# Sixteen edited binders on one face of a glycosyl hydrolase

The target is a glycosyl hydrolase family 2 protein from Micrococcaceae, perhaps only one domain of it. The binder is a minibinder of 82 residues.

Target sequence: MTHHFTAELRAGGKYRALNNGWHLRLIDGPAPLGIAGRLIPTLIPGSIALDLATAGILPGRQAEATPEWIADCLWEYSLDFPFRKVTVSPTELVTSAHGAVVEVHINGHALGKVEHPDNGLWDIGSRLFHGLNNLKISTQPTLDPLLQTT

Starting binder sequence: GKEKVLRAADGDVTAELVARRDNDDGTYTVTIRVEQKSKPGAKKTITMTLERDDDDEDEEFDRLAVAMRRAMDLFKEEAEQQ

Computed backbone of the complex, before any changes:
């Protein structure tokens, strides 16, 4: 299973793609020893299997040969982005997700879930700091029958 | 409220720039308060010295953002030792 998501900010008629600076972290699940506690640089859009292979945690392989245990884990992508609040204006976060349901948080506040083919679209202007903001995108385990049927 | 206060977050950990002091050598020292909302008594004040860049406000802002991230990381490292 591969996870693909995108994230961008829309403010003042401008787009800002949030592609760089993401890190992946294991939150919970049946992962091999040595993964917990690591911050793994990632490429967005991309896949967890590819990120793990690039980090040397999995053997080098094509993403198609994704180990089953990856889908059983709860993973978190995290991004810091600086934001200068010069004026009060609407700022939208637009996300898309493929492969699995993800949950999106901005600065510790839950925005909602994103599941293909729907996009997430949120006005986050009131949640953004002047300073360093943090966006987290968490996967959901695929072995939960409730998540797979809803 | 109007946001002139520099702030940062990582989950339930938050940081706030609470003081800045310009030094005589082209640097400035910032004081950053870090706390974890799930542990109300868990807070720490961290100071850092940064190079002043009067010619590039965007670069200075980015350095402050990095300092805020570093302060939160130091807070988490200390908490893990406890």
């Amino acid at each position: 299973m591969t996870h693909h998501f995108t994230a961008e900010l829309r403010a003042g008629g401008k787009y800002r793609a949030l592609n760089n600076g993401w890190h992946l972290r294991l939150i919970d699940g049946p992962a091999p020893l040595g993964i917990a506690g690591r911050l793994i640089p990632t490429l967005i859009p991309g896949s967890i299997a590819l990120d793990l292979a690039t980090a040397g945690i999995l053997p080098g392989r094509q993403a198609e040969a994704t180990p089953e245990w990856i889908a059983d884990c709860l993973w978190e992508y995290s991004l810091d982005f600086p934001f200068r609040k010069v004026t009060v204006s609407p700022t939208e976060l637009v996300t898309s997700a493929h492969g699995a349901v993800v949950e999106v948080h901005i600065n510790g506040h839950a925005l909602g879930k994103v599941e293909h083919p729907d996009n997430g679209l949120w006005d986050i202007g009131s949640r953004l700091f002047h300073g360093l903001n943090n966006l987290k995108i968490s996967t959901q385990p695929t072995l939960d029958p409730l998540l797979q049927t809803t | 409220g109007k946001e002139k206060v520099l702030r940062a977050a990582d989950g339930d950990v938050t940081a706030e720039l609470v003081a800045r002091r310009d030094n005589d050598d082209g640097t400035y020292t910032v004081t950053i308060r870090v706390e974890q909302k799930s542990k109300p008594g868990a807070k720490k004040t961290i100071t850092m010295t940064l190079e002043r860049d009067d010619d590039d406000e965007d670069e200075e802002f980015d350095r402050l953002a990095v300092a805020m991230r570093r302060a939160m990381d130091l807070f988490k490292e200390e908490a893990e030792q406890q």

The structures and effects below all come from computer prediction, not from experiments, and real binding may differ.

The site on the target combines strand residues (R25, I27, E76, D80, P82, H109, L132, N134, K136) with loop residues (F83, R84, K85, N107, G108, F129, H130, G131). It offers greasy patches with charges of both signs around them.

The starting binder meets it with two elements. In its first loop and strand, L6 packs against the target's H130 and G131, R7 pairs backbone to backbone with H130 and L132 while packing on F129, A8 sits on L132, A9 touches N107 and F129, and D10 forms a salt bridge with K136. On its helix, E57 and D58 pair with the target's R84, F61 fills a pocket lined by P82, F83, R84, H130 and G131, A65 rests on P82 and L132, and R69 forms a salt bridge with D80.

Each mutant is built on the incumbent, the best design so far, and compared with it.

## 1. A9P and D10G

I hope you don't mind my asking, but do A9P and D10G reduce how well the binder holds onto the target? Yes, the hold is predicted to fall sharply, so the incumbent stays. Both residues lie on the binder's first strand, where A9 packs on the target's N107 and F129 and D10 pairs with K136. The model can't place this mutant with confidence. A likely reason is that glycine has no charge to offer K136, though proline may also disturb the strand.

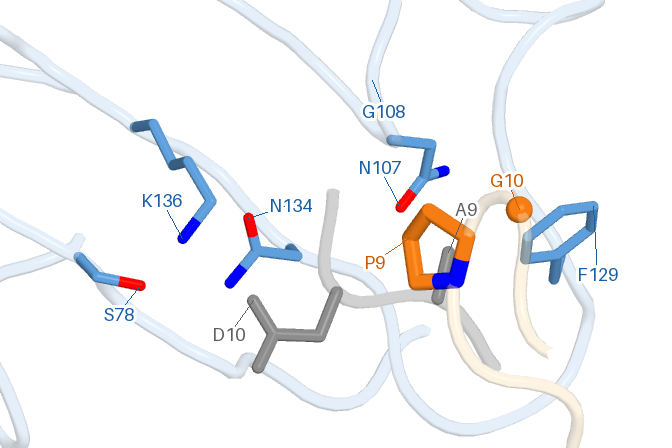
The A9P and D10G edits beside the target's N107, F129 and K136, with old side chains gray, new ones orange and the target's residues blue. Each close-up shows one of several predicted models, with close polar atoms joined by dashes; only those that persist from model to model count as bonds in the text.

## 2. L6F, A9F and R69I

Is the L6F, A9F, R69I variant a stronger binder? No, it is predicted to be a much weaker one, and the incumbent is kept. L6 in the loop covers the target's H130 and G131, A9 touches N107 and F129, and R69 on the helix pairs with D80. None of these contacts can be confirmed in the mutant. Isoleucine carries no charge, so D80 probably loses its partner; the two phenylalanines can't be judged separately.

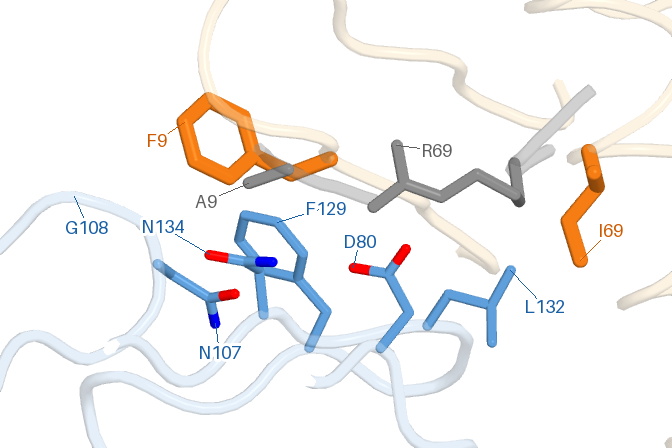
The A9F and R69I edits, with the target's D80, N107, F129 and L132.

## 3. V5N, G11E, A65M and R69H

Does the V5N, G11E, A65M, R69H set impair binding of this binder to the target? Yes, binding is expected to be badly impaired, and the incumbent stands. V5 and G11 are loop residues at the edge of the site, with only slight contact to the target's H130 and to G108 and K136. A65 packs on P82 and L132, and R69 pairs with D80. The predicted pose is unreliable. Histidine is mostly neutral, so it is probably a poorer match for D80, but any of the four edits could contribute.

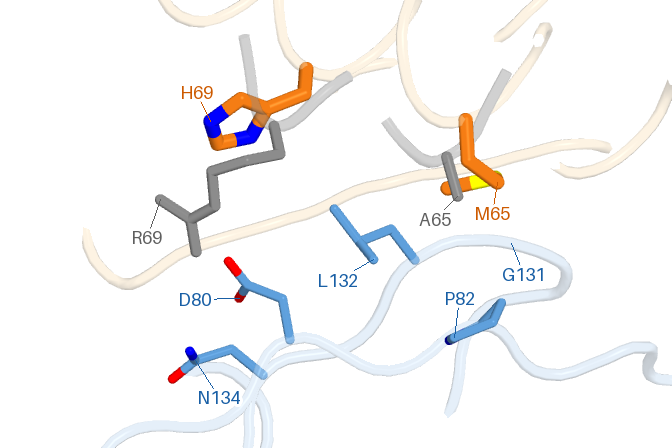
The A65M and R69H edits, with the target's D80, P82, G131 and L132.

## 4. D10W, F61D, D62S and R69W

I hope you don't mind my asking, but do D10W, F61D, D62S and R69W reduce the binder's hold? Yes, by a wide margin in the prediction, and the incumbent is unchanged. D10 and R69 each supply a salt bridge, to the target's K136 and D80, and tryptophan can supply neither. F61 sits in the pocket around P82, F83 and H130, while D62 only grazes P82. No trustworthy pose emerges. Putting a charged aspartate in a greasy pocket is probably costly too.

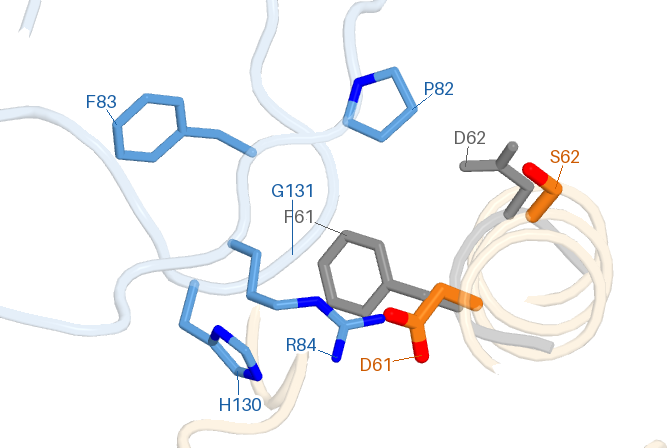
The F61D and D62S edits, laid onto the earlier design's pose, with the target's P82, F83, R84, H130 and G131.

## 5. K4P, L6F and A9R

Is the K4P, L6F, A9R variant a stronger binder? Yes, it is predicted to be stronger, and it becomes the incumbent. In the loop, K4 hardly reached the target's H130, whereas P4 now packs on it. F6 keeps its hold on G131 in place of L6, and R9 lies against F129, where A9 had touched both N107 and F129. On the helix, A65 gives up its contact with P82. The larger side chains may cover more of the target's surface, but the three edits came together and share the credit.

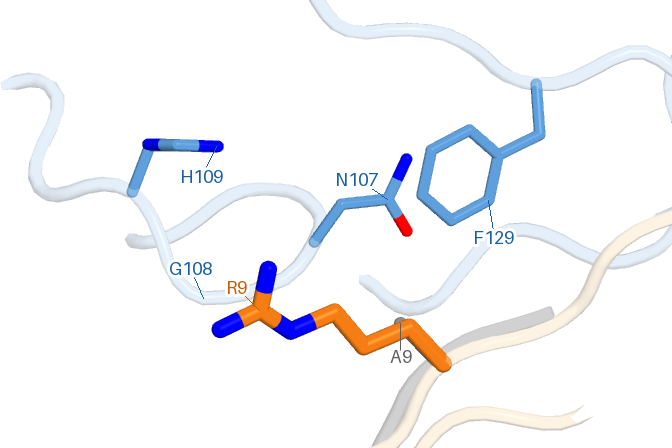
The A9R edit beside the target's N107, G108, H109 and F129.

## 6. R7D, M68F and R69Y

Does the R7D, M68F, R69Y set impair binding? Yes, severely, by prediction, so the incumbent stays. R7 packs on the target's F129 and pairs through its backbone with H130 and L132. M68, on the helix, scarcely meets L132, and R69 pairs with D80. The model loses confidence in where the mutant sits. Tyrosine can't replace the positive charge facing D80, which may be part of the trouble.

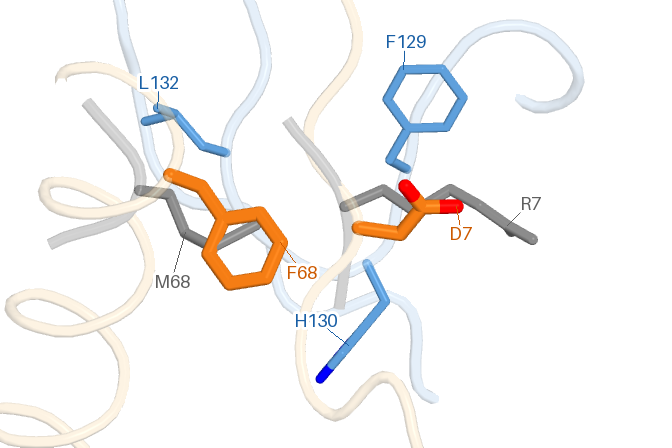
The R7D and M68F edits, with the target's F129, H130 and L132.

## 7. E57Q, F61I, M68Q and R69W

I hope you don't mind my asking, but do E57Q, F61I, M68Q and R69W reduce the hold on the target? Yes, the hold is predicted to drop steeply, and the incumbent remains. All four residues are on the helix. E57 bonds to the target's R84 through its own backbone, F61 fills its pocket, M68 sits near L132 and R69 pairs with D80. No dependable pose is left to compare. Isoleucine is greasy but lacks the aromatic ring, and tryptophan lacks the charge; either loss could matter.

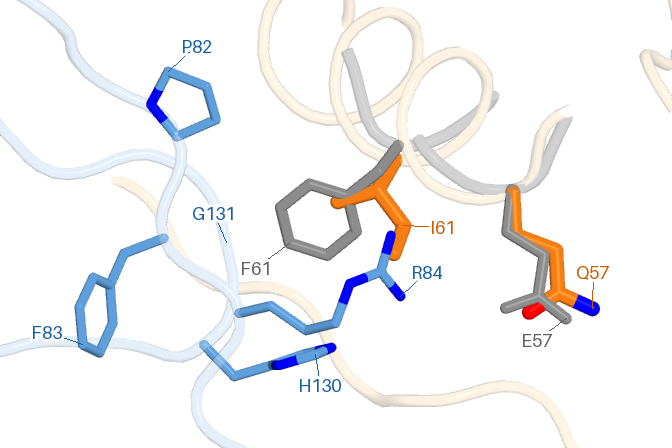
The F61I and E57Q edits, laid onto the earlier design's pose, with the target's P82, F83, R84, H130 and G131.

## 8. F6Y, A8V, E57D and F61Y

Is the F6Y, A8V, E57D, F61Y variant a stronger binder? No, it is modelled as far weaker, and the incumbent holds its place. F6 packs on the target's G131, A8 on L132 and F61 in its pocket, while E57 makes a backbone bond to R84. The mutant's placement is too uncertain to show which contacts survive. These are small changes in shape, but tyrosine adds a polar hydroxyl where F61 is packed, and valine is bulkier than alanine. Either might be poorly tolerated.

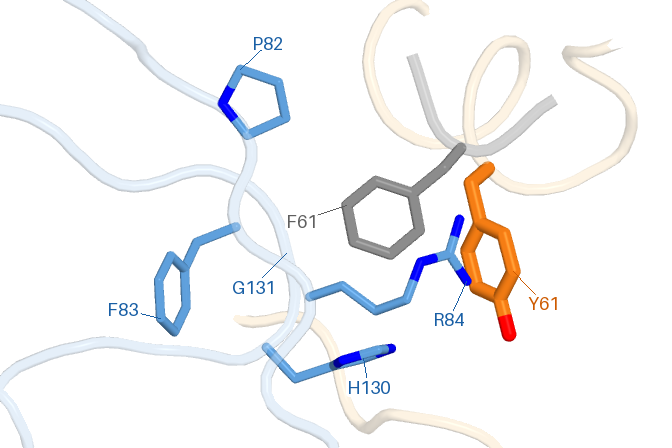
The F61Y edit, laid onto the earlier design's pose, with the target's P82, F83, R84, H130 and G131.

## 9. G11R and R21K

Does the G11R, R21K pair impair binding? No, it is predicted to improve binding, and this mutant becomes the incumbent. G11, in the loop after the first strand, only brushed the target's K136. R11 now forms a salt bridge with E76 and packs along K136, despite sitting close to the like charges of R25 and K136. R21, on the second strand, has no steady contact before or after its change to lysine. The new pairing with E76 probably outweighs the nearby repulsion, though R21K was not tested apart.

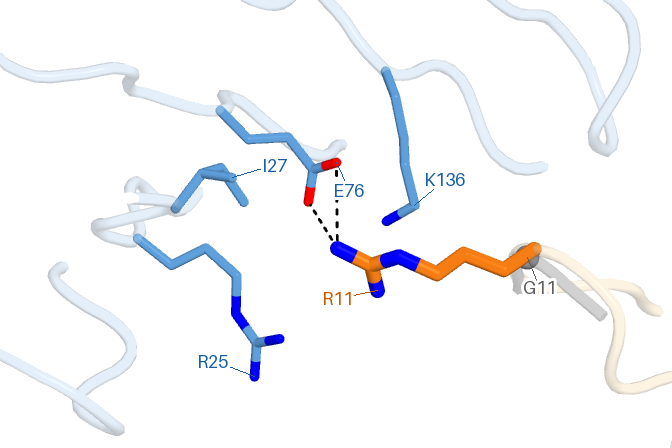
The G11R edit, with the target's R25, I27, E76 and K136.

## 10. Y28F, A42V, L64Q and L74I

I hope you don't mind my asking, but do Y28F, A42V, L64Q and L74I reduce how well the binder holds on? No, the hold is predicted to become firmer, and this mutant is the new incumbent. Y28 and A42 lie on strands, L64 and L74 on the helix, and none has a steady contact with the target before or after. The contacts therefore don't explain the gain, and nothing here shows which edit matters.

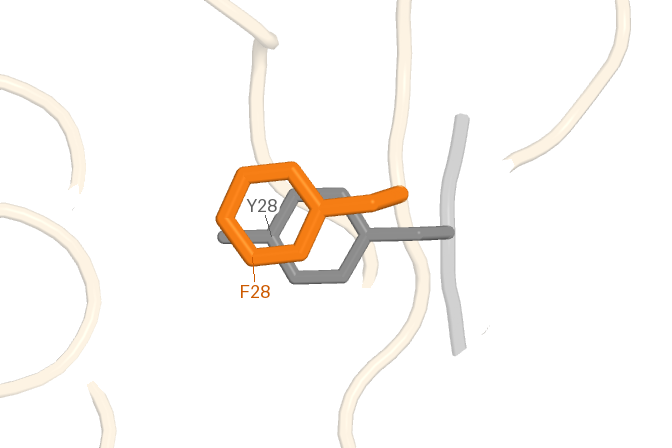
The Y28F edit, with no target residue close enough to be drawn.

## 11. D10I, R11S, F61Y and R69M

Is the D10I, R11S, F61Y, R69M variant a stronger binder? No, a much weaker one is predicted, and the incumbent stays. D10, R11 and R69 form salt bridges with the target's K136, E76 and D80, and F61 fills the pocket beside P82 and F83. The mutant has no reliable pose. Three charged partners are replaced by uncharged ones, which is a plausible reason for the loss.

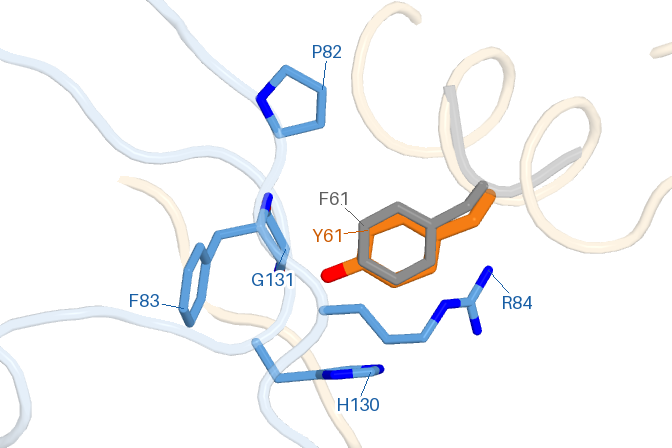
The F61Y edit, laid onto the earlier design's pose, with the target's P82, F83, R84, H130 and G131.

## 12. R7Y, A8L and R11Y

Does the R7Y, A8L, R11Y set impair binding? Yes, heavily, the model suggests, and the incumbent is retained. R7 packs on the target's F129 and its backbone pairs with H130 and L132, A8 sits on L132, and R11 pairs with E76. None can be traced confidently afterwards. Leucine may be too large for A8's place, and tyrosine has no positive charge for E76.

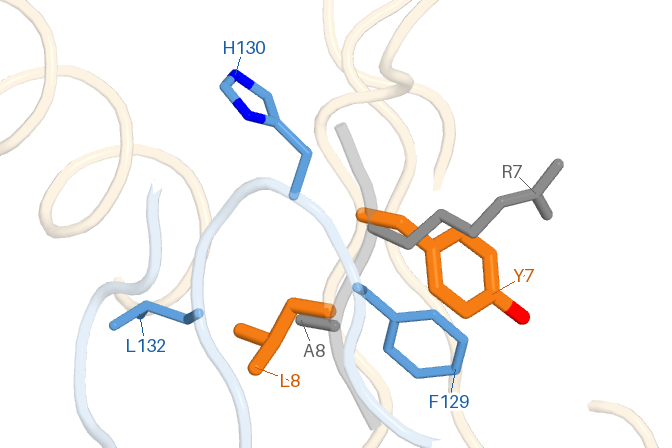
The R7Y and A8L edits, with the target's F129, H130 and L132.

## 13. V5D, R11H and F61Y

I hope you don't mind my asking, but do V5D, R11H and F61Y reduce the hold? Yes, a large drop is predicted, and the incumbent carries on. V5 makes only slight contact with the target's H130, R11 pairs with E76, and F61 is packed among P82, F83, R84, H130 and G131. The model can't settle on a pose. Histidine's weaker positive charge and tyrosine's added polarity are both possible causes.

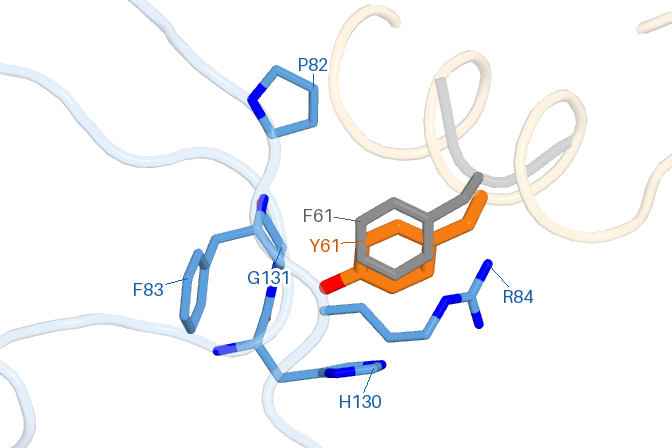
The F61Y edit, laid onto the earlier design's pose, with the target's P82, F83, R84, H130 and G131.

## 14. E57Q, A65T, M68I and R69D

Is the E57Q, A65T, M68I, R69D variant a stronger binder? No, it is expected to be far weaker, and the incumbent is untouched. On the helix, E57 bonds to the target's R84 through its backbone, A65 packs on L132, M68 lies near L132 and R69 pairs with D80. The mutant's pose is not credible enough to read. Aspartate sets a negative charge against D80, so repulsion is a likely contributor.

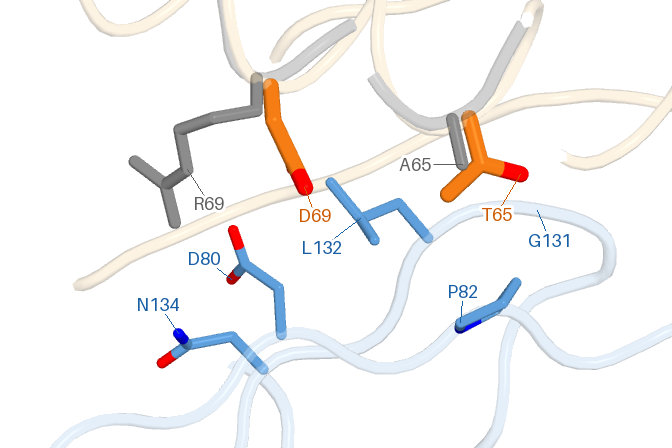
The R69D and A65T edits, laid onto the earlier design's pose, with the target's D80, P82, G131 and L132.

## 15. A8F, R9F and D62Y

Does the A8F, R9F, D62Y set impair binding? Yes, very strongly in the prediction, so the incumbent stays. A8 packs on the target's L132, R9 on N107 and F129, and D62 barely meets P82. The model offers no firm placement for the mutant. Phenylalanine is much larger than alanine, so crowding at A8 is a reasonable suspect, but not a proven one.

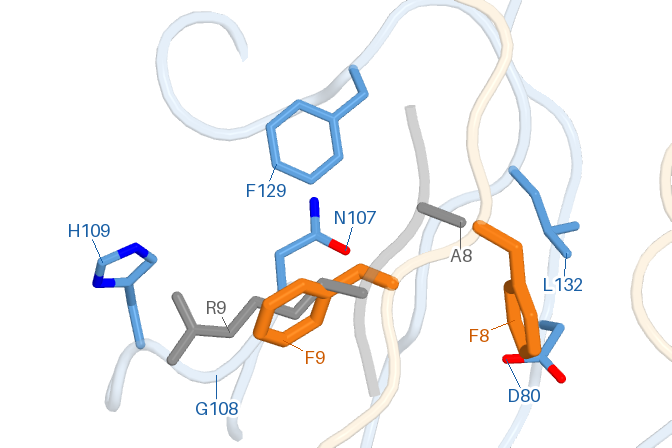
The R9F and A8F edits, with the target's N107, H109, F129 and L132.

## 16. R7K, R9K and D10N

I hope you don't mind my asking, but do R7K, R9K and D10N reduce the binder's grip? Yes, it is predicted to weaken greatly, and the incumbent survives. R7 and R9 both pack on the target's F129, and D10 pairs with K136. The interface can't be resolved with confidence. The lysines keep their positive charge, but asparagine loses the negative charge facing K136, which may be the larger problem.

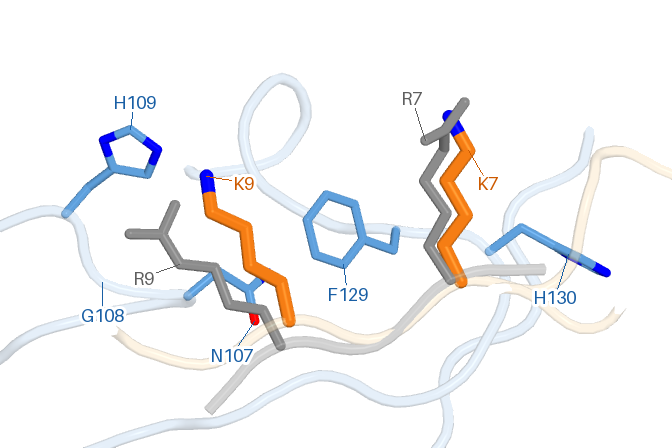
The R7K and R9K edits, with the target's N107, H109, F129 and H130.

## The best design

The overall best is the mutant from trial 10, which also carries the edits of trials 5 and 9. It is predicted to be far better than the starting binder, with a confident interface.

Final binder sequence: GKEPVFRARDRDVTAELVARKDNDDGTFTVTIRVEQKSKPGVKKTITMTLERDDDDEDEEFDRQAVAMRRAMDIFKEEAEQQ

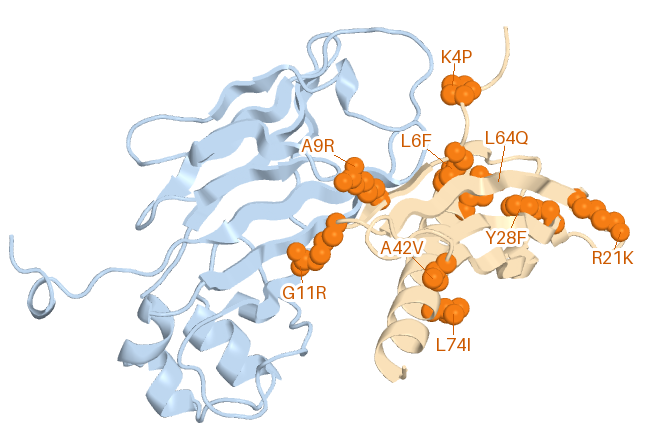
The whole final complex, with the target pale blue, the binder pale orange and the side chains that differ from the start shown as orange spheres.

## What this target wants from a binder

The predictions favor a binder that matches charges around a greasy center. Position 10 should be negative to meet the target's K136, and position 69 should be arginine to meet D80; every set that removed either charge did far worse. Position 11 seems to suit arginine, which reaches E76, while serine, tyrosine and histidine there all appeared in losing sets.

Position 61 favors phenylalanine in the pocket around P82, F83 and H130. Aspartate, isoleucine and tyrosine all came with large losses. Position 8 is best kept as small as alanine against L132, since valine, leucine and phenylalanine fared no better.

At the loop and strand edge, proline at 4, phenylalanine at 6 and arginine at 9 work as a group near H130, G131 and F129. Arginine at 7 is also worth keeping. What to avoid is uncharged residues at the salt bridges, polar groups in the pocket and extra bulk at position 8. Because the edits always came in sets, these remain likely preferences, not isolated effects.